# Nanobody edits against a DUF2249 protein

Our target is a DUF2249 domain-containing protein from Bacillales: MTNYAATVIVTEYPPHLKHKAIFETFKKLQPSEAMLIVNDHDPIPLRYQLDSMYENKFDWEYIEQGPDVFQIKIEKI

Our starting nanobody, numbered sequentially rather than by an antibody scheme: QVQLVESGGGLVQPGGSLRLSCAASGRSFEEYGIYAMAWFRQAPGQGLEAVATILFWDGSTYYADSVKGRFTISRDNSKNTLYLQMNSLRAEDTAVYYCAAFSSLPGDTLYWGQGTLVTVSS

Predicted structure:
């Protein structure tokens, strides 16, 4: 069972602020801590950006895969 | 929809340098809601590899270990252009290089350029 150090409900943010909020939250995580992203669509661009910035330094696990709600666990390695 | 156009690829000898450019047309980066840009590359027969990333809100840069110290990502906001300065090129750097833009509008869009070929060969 995973305890989340933080949860980001992406739909509560204005579009121009949500990615900054996600990355600032990720930067605050300690190694082995995880955050939960709650979104209304599959955030495929976010996955590419995490790969480009943090290759092999995070883990991505879908907790829920739609169709209306997507929940993703992102763990800092 | 943003249109990204890469340029600056070509044939270069090992140890040489190239500068890639990626220009957005139509609207500014801010008007497209772009908050970060990156270079990816794909060598023949291989998967897509991240090369370098720049975040717009604080200017932070990130590099793949294979290019650190040799490549520099930068941008010129007044020209809506992203750059990749590639120095000390190696045969292993041969690939199609793609510019990518990460937009928060509309609804988390990832834009790709068409790619520019870099060949490092004697």
């Amino acid at each position: 069972m995973t305890n989340y150090a933080a949860t980001v409900i992406v739909t509560e943010y204005p579009p121009h602020l949500k990615h900054k909020a996600i990355f600032e939250t990720f930067k605050k995580l300690q190694p082995s801590e995880a955050m939960l992203i709650v979104n209304d669509h599959d955030p495929i661009p976010l996955r590419y950006q995490l790969d480009s910035m943090y290759e092999n330094k995070f883990d991505w696990e879908y907790i829920e895969q739609g169709p209306d709600v997507f929940q993703i666990k992102i763990e800092k390695i | 929809q943003v249109q990204l156009v890469e340029s600056g690829g070509g044939l270069v000898q090992p140890g040489g340098s190239l500068r890639l450019s990626c220009a957005a047309s139509g609207r500014s980066f801010e008007e497209y809601g772009i908050y970060a840009m990156a270079w990816f590359r794909q060598a023949p027969g291989q998967g897509l590899e991240a090369v370098a990333t720049i975040l717009f809100w604080d200017g932070s840069t990130y590099y793949a270990d294979s290019v650190k110290g040799r490549f520099t990502i930068s941008r010129d906001n007044s020209k809506n252009t992203l750059y990749l300065q590639m120095n000390s090129l190696r045969a292993e750097d041969t690939a199609v290089y793609y510019c990518a833009a990460f937009s928060s509008l509309p609804g988390d869009t990832l834009y790709w350029g068409q790619g520019t070929l870099v060949t490092v060969s004697s």

Every structure here is predicted, and every effect on binding is computed from those models, not measured.

1. We begin with p.Thr109Met in the nanobody's CDR3, and predicted affinity is essentially unchanged. Threonine only grazes target Pro45, and the longer methionine does no more. Elsewhere, binder Lys68 comes near the similarly charged target Lys57. The starting sequence remains the template, our best design so far.

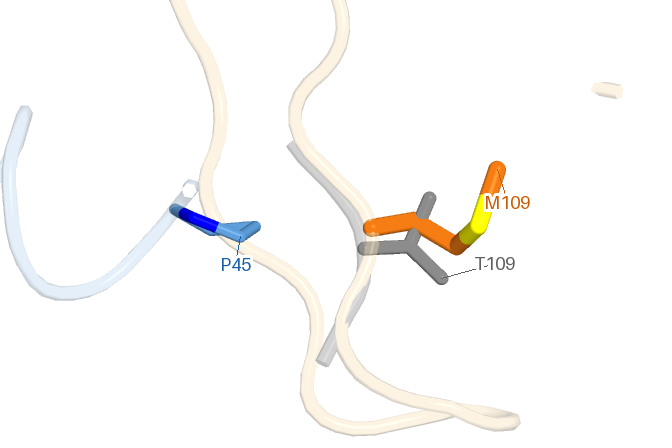
Here is p.Thr109Met beside target Pro45, with the old side chain gray, the new one orange and the target blue. Dashes in these pictures mark polar contacts in a single prediction; the text goes by what most predictions agree on, which may be fewer bonds.

2. Now take p.Tyr35Trp in CDR1, p.Thr53Val and p.Trp57Asp in CDR2, and p.Leu105Trp in CDR3. The predicted loss is large, and the nanobody cannot be placed reliably. In the template, Tyr35 hydrogen-bonds to target His19, Thr53 bonds to target Ser52, and Trp57 lies against target Lys20 and Phe23; Leu105 has no steady partner. Removing hydroxyls or replacing an aromatic ring with a charge could each hurt.

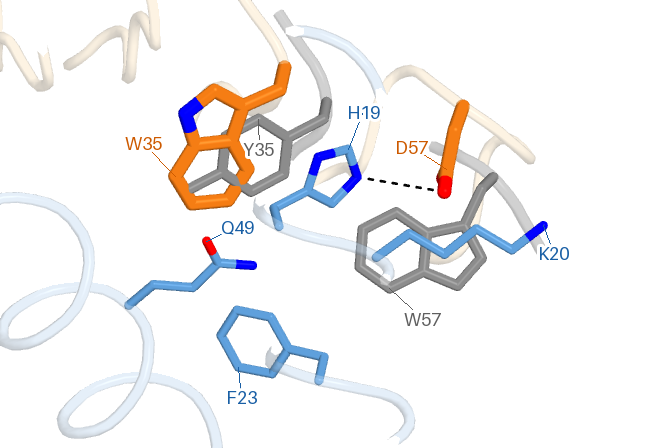
Edits p.Tyr35Trp and p.Trp57Asp appear with target His19, Lys20 and Phe23.

3. With p.Leu55Lys alone, in CDR2, computed binding goes down sharply, leaving no trustworthy pose. Leucine rests against target Met53, and that hydrophobic contact probably cannot accommodate a charged side chain.

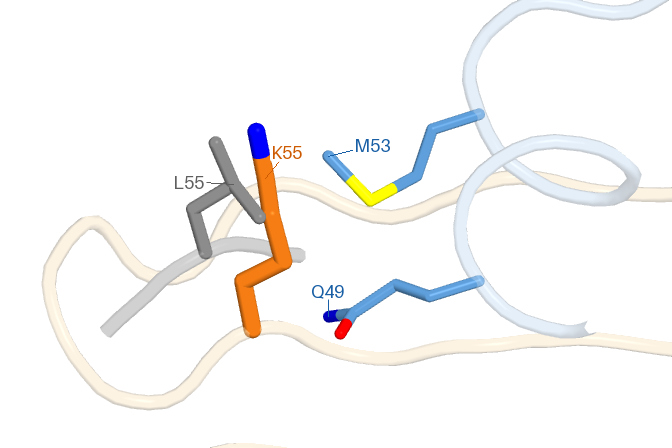
This is p.Leu55Lys with target Gln49 and Met53.

4. The CDR1 edit p.Ala36Ser brings a predicted gain. Alanine scarcely reaches target Gln49, whereas serine hydrogen-bonds to it. A new bond for very little added bulk is the likely benefit, and this design becomes the template.

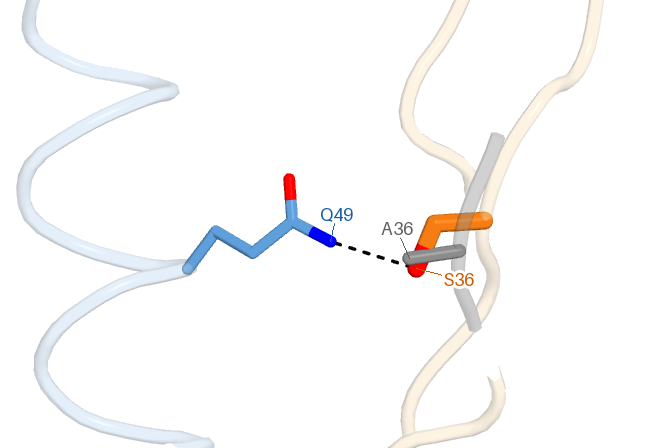
We see p.Ala36Ser beside target Gln49.

5. A design carrying p.Tyr62Thr in CDR2 is predicted to bind more weakly. Both residues touch target Met53, so the contacts alone do not explain it. Perhaps the broad ring covers methionine better than the short threonine can. Tyr62 stays.

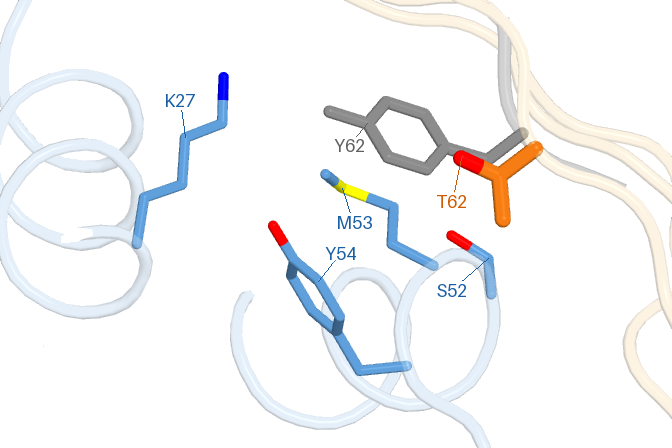
Target Lys27, Met53 and Tyr54 are drawn with p.Tyr62Thr.

6. Combine p.Thr53Val and p.Leu55Ser in CDR2 with p.Asp108Ala and p.Leu110Gly in CDR3, and predicted affinity decreases steeply, with no dependable model of the complex. Valine and alanine cannot reproduce the side-chain hydrogen bonds from Thr53 to target Ser52 and from Asp108 to target His19. The leucines that cover target Met53, Pro45 and Tyr48 are also gone. Any of these removals could contribute.

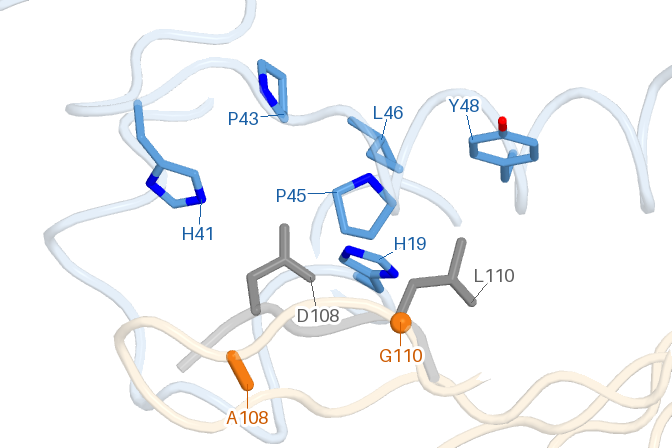
Laid onto the template's pose, p.Asp108Ala and p.Leu110Gly appear with target His19, Pro45 and Tyr48.

7. Next, p.Leu55Asn joins the CDR3 edits p.Phe102Asn, p.Ser104Trp and p.Asp108Ser. Computed binding goes far down, and the pose is uncertain. Polar asparagines probably substitute poorly for Leu55 on target Met53 and for Phe102 on target Pro45, Tyr48 and Gln49. But Ser104, beside target Pro15 and His16, also gains bulk, and target His19's partner Asp108 shortens, so we cannot isolate a cause.

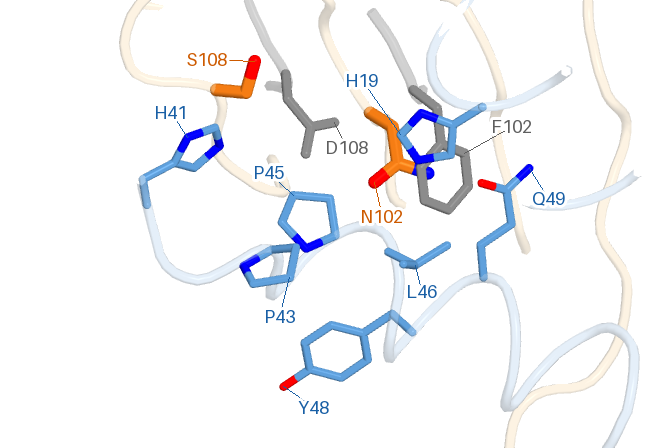
Here p.Phe102Asn and p.Asp108Ser are shown with target His19, Pro45, Tyr48 and Gln49.

8. Together, p.Ser36Thr, p.Phe102Lys, p.Asp108Thr and p.Thr109Gly give a large predicted loss and no credible placement. Lysine would bring charge to where Phe102 meets target Pro45 and Tyr48. The branched threonines might disturb hydrogen bonds to target Gln49 and His19, and glycine might loosen CDR3.

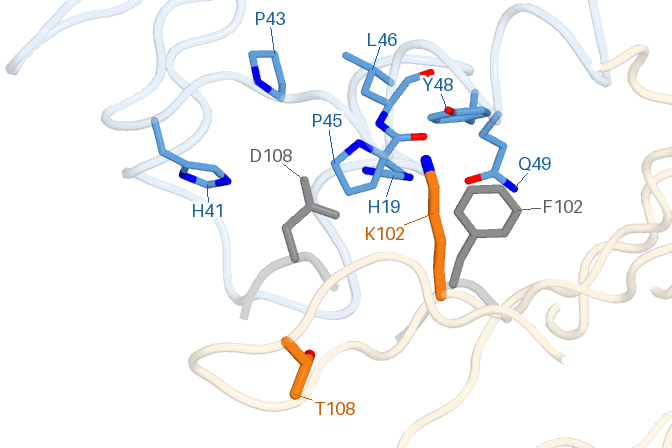
Edits p.Phe102Lys and p.Asp108Thr are laid onto the template's pose, with target His19, Pro45 and Tyr48.

9. What about p.Tyr35Glu, p.Thr53Leu, p.Ser104Gly and p.Asp108Ile? This design is predicted to bind far more weakly, and its position on the target is unresolved. It replaces Tyr35 and Asp108, both hydrogen-bond partners of target His19, removes the hydroxyl facing target Ser52, and strips the side chain beside target Pro15 and His16. Lost polar pairing is a plausible cause.

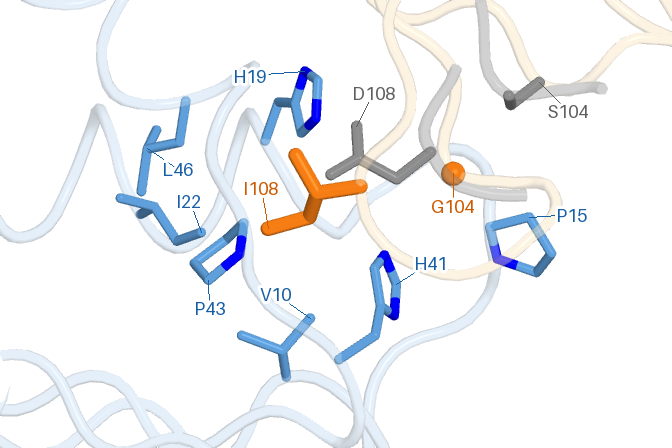
We see p.Asp108Ile and p.Ser104Gly with target Pro15, His19 and His41.

10. On its own, p.Asp108Asn leaves computed binding about level. Aspartate bonds to target His19 and touches target Pro45; asparagine instead bonds to the backbone of target Pro15. The backbone of binder Ala50 also gains a hydrogen bond to target Glu55. The charge therefore seems dispensable when a similarly shaped polar group replaces it. The template keeps Asp108.

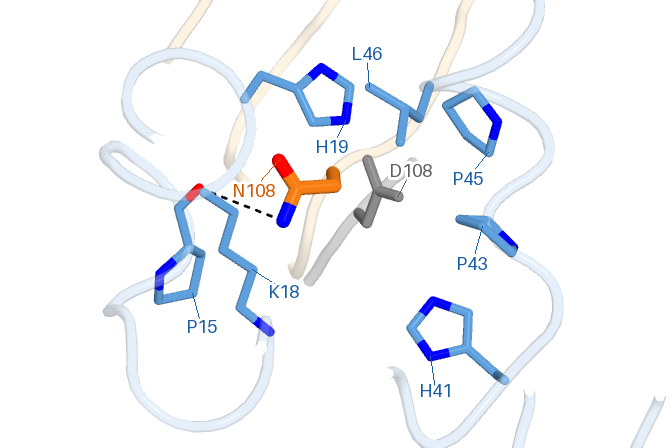
Target Pro15, Lys18, His19 and Pro45 accompany p.Asp108Asn.

11. With p.Ser104Tyr in CDR3, predicted affinity increases. The partners remain target Pro15 and His16, so no new contact explains the gain. Tyrosine may simply offer their rings a broader surface. We carry Tyr104 forward alongside Ser36.

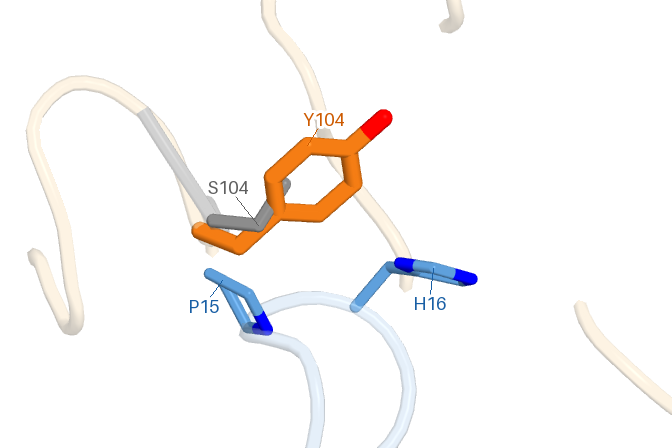
This is p.Ser104Tyr beside target Pro15 and His16.

12. On that template, p.Phe102Leu produces a predicted loss. Leucine still reaches target Pro45 and Gln49 but misses target Tyr48, and binder Asp108 no longer packs against target His41. Hydrophobicity alone seems insufficient here; the reach of the aromatic ring probably matters. Phe102 stays.

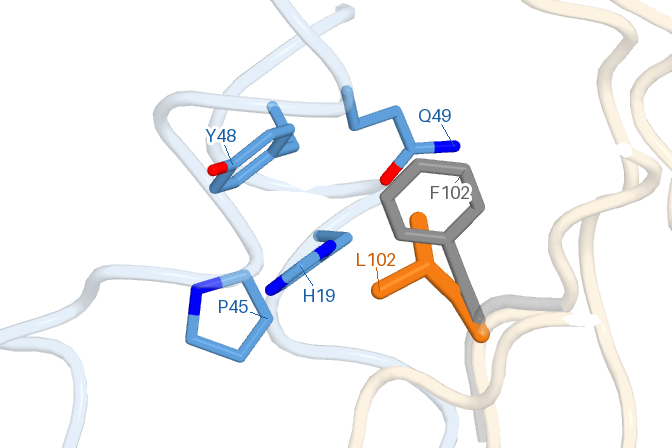
Here is p.Phe102Leu with target Pro45, Tyr48 and Gln49.

13. Within CDR3, we now have p.Tyr104Asn, p.Asp108Val, p.Thr109Leu and p.Leu110Ile. Computed binding goes down heavily. Asn104 keeps the old contacts and adds a hydrogen bond to target His19, Leu109 settles against target Pro45, and Ile110 retains target Pro45 and Tyr48. Val108, however, loses all steady contact, including aspartate's hydrogen bonds to target His19 and His41. That makes it a suspect, although no design tests it alone.

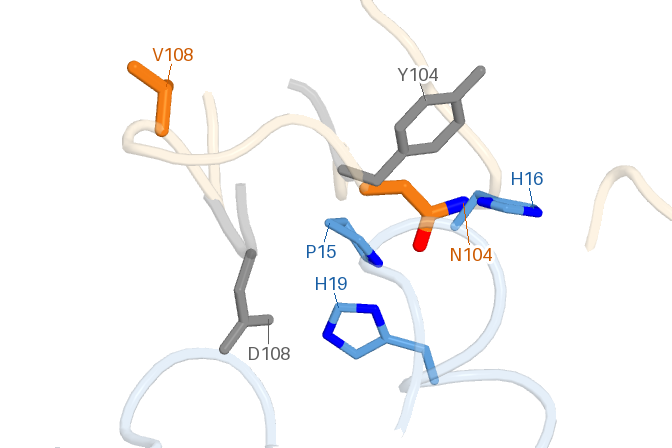
With the old binder laid onto the new pose, p.Asp108Val and p.Tyr104Asn appear with target Pro15, His16 and His19.

14. After p.Ala38Pro, at the end of CDR1, predicted affinity decreases. Either residue merely brushes target Ser52, and binder Tyr35 even gains a hydrogen bond to target Gln49. The contacts leave this unexplained, though proline may strain the backbone. We keep Ala38.

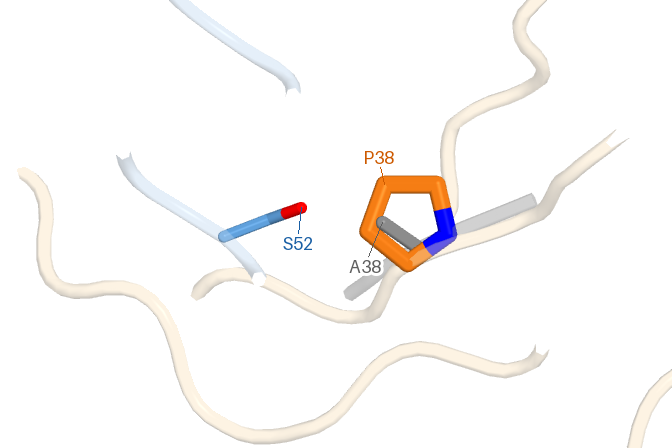
Target Ser52 is drawn beside p.Ala38Pro.

15. Consider p.Ser36Asn, p.Thr53Glu, p.Tyr62Leu and p.Asp108His. The predicted loss is severe, and no convincing complex emerges. Larger residues replace the compact hydrogen-bond partners of target Gln49, Ser52, His19 and His41, while the ring against target Met53 and Tyr54 disappears. Crowding and poorer packing may both play a part.

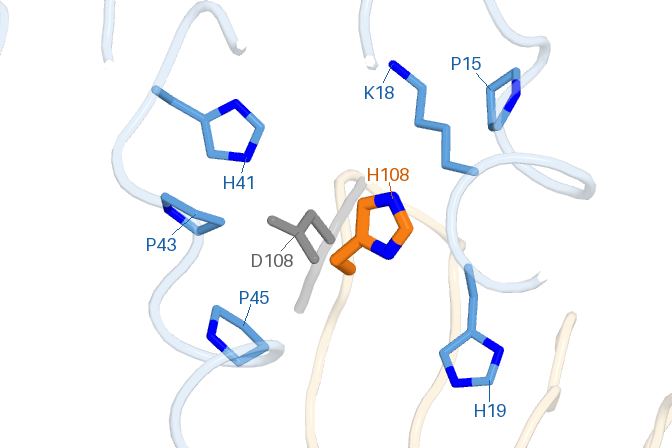
We see p.Asp108His with target Lys18, His19, His41 and Pro45.

16. The design with p.Tyr104Glu, p.Leu105Gly, p.Gly107Arg and p.Thr109Lys, all in CDR3, is predicted to bind more tightly. Glu104 stays against target Pro15 and His16 and hydrogen-bonds to target His19. Previously idle positions engage: the Gly105 backbone bonds to target Lys18, and Arg107 leans on target His41. Lys109 only skims target Pro45. Binder Tyr35 adds a bond and packing with target Gln49, and binder Ala50 meets target Glu55, while Phe102 loses target Pro45 and Asp108 loses target His41. The loop may suit this histidine-rich patch better overall, but no single edit earns the credit. All four enter the template.

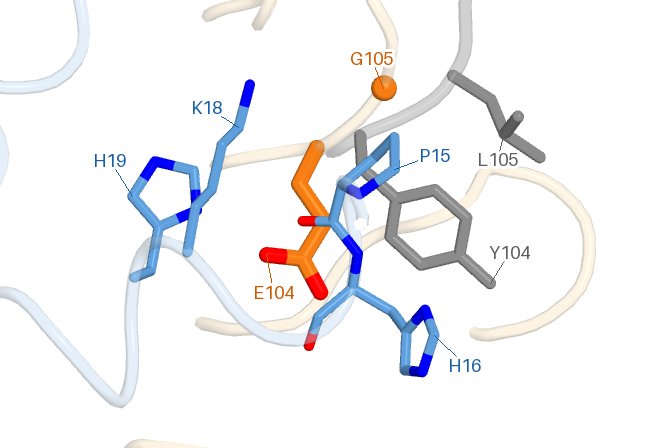
Edits p.Tyr104Glu and p.Leu105Gly appear with target Pro15, His16, Lys18 and His19.

17. Back in CDR1, p.Ser36Gln sends computed binding sharply down. Yet glutamine hydrogen-bonds to both target Gln49 and Ser52, Phe102 regains target Pro45, and Glu104 bonds to the backbone of target His16. Against that, binder Tyr35 loses target Gln49, and binder Ala50 loses its packing against target Glu55. The longer side chain may displace its neighbors, although the contacts do not fully explain so large a drop. Ser36 stays.

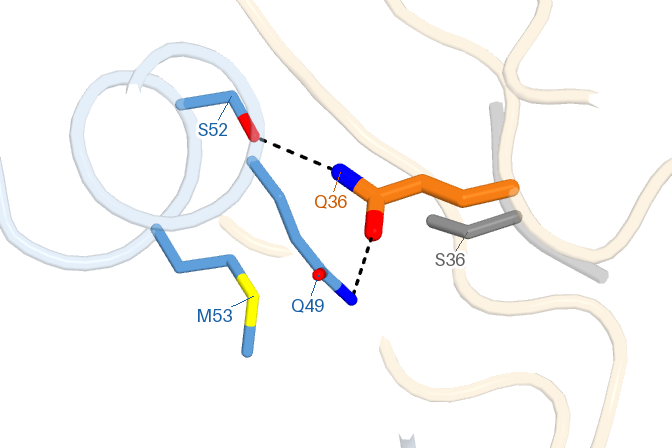
This is p.Ser36Gln with target Gln49, Ser52 and Met53.

The best overall is design 16, which differs from the start by p.Ala36Ser, p.Ser104Glu, p.Leu105Gly, p.Gly107Arg and p.Thr109Lys. It is predicted to bind far more tightly than the starting nanobody, with moderate confidence in the modelled interface.

Its sequence is: QVQLVESGGGLVQPGGSLRLSCAASGRSFEEYGIYSMAWFRQAPGQGLEAVATILFWDGSTYYADSVKGRFTISRDNSKNTLYLQMNSLRAEDTAVYYCAAFSEGPRDKLYWGQGTLVTVSS

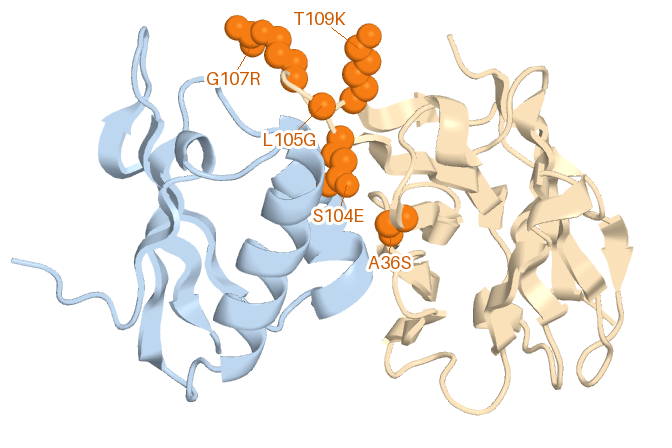
The whole final complex shows the target in pale blue and the binder in pale orange, with side chains that differ from the start as orange spheres.

So what does this target want from a binder? The predictions favor hydrophobic cover in two areas. Binder Leu55, Trp57 and Tyr62 cover the surface around target Phe23 and Met53, while binder Phe102, Leu110 and framework Trp112 gather around target Tyr48. Single edits support leucine over lysine at binder position 55, and aromatic rings at 62 and 102.

They also favor compact polar side chains: Ser36 for target Gln49, Thr53 for target Ser52, and aspartate or asparagine at binder position 108. Tyr35 and Glu104 join Asp108 in bonding to target His19, while Gly105 and Arg107 reach target Lys18 and His41. Glu104, Gly105 and Arg107 are supported only as a set with Lys109, whereas Tyr104 gives a predicted gain on its own. Tyr35 and Thr53 are never edited singly, so their importance is inferred.

On the binder, the predictions argue against charge on the hydrophobic contacts, a long side chain at 36, proline at 38 and, less directly, a nonpolar residue at 108. An extra hydrogen bond does not guarantee a predicted gain, so check what its neighbors give up.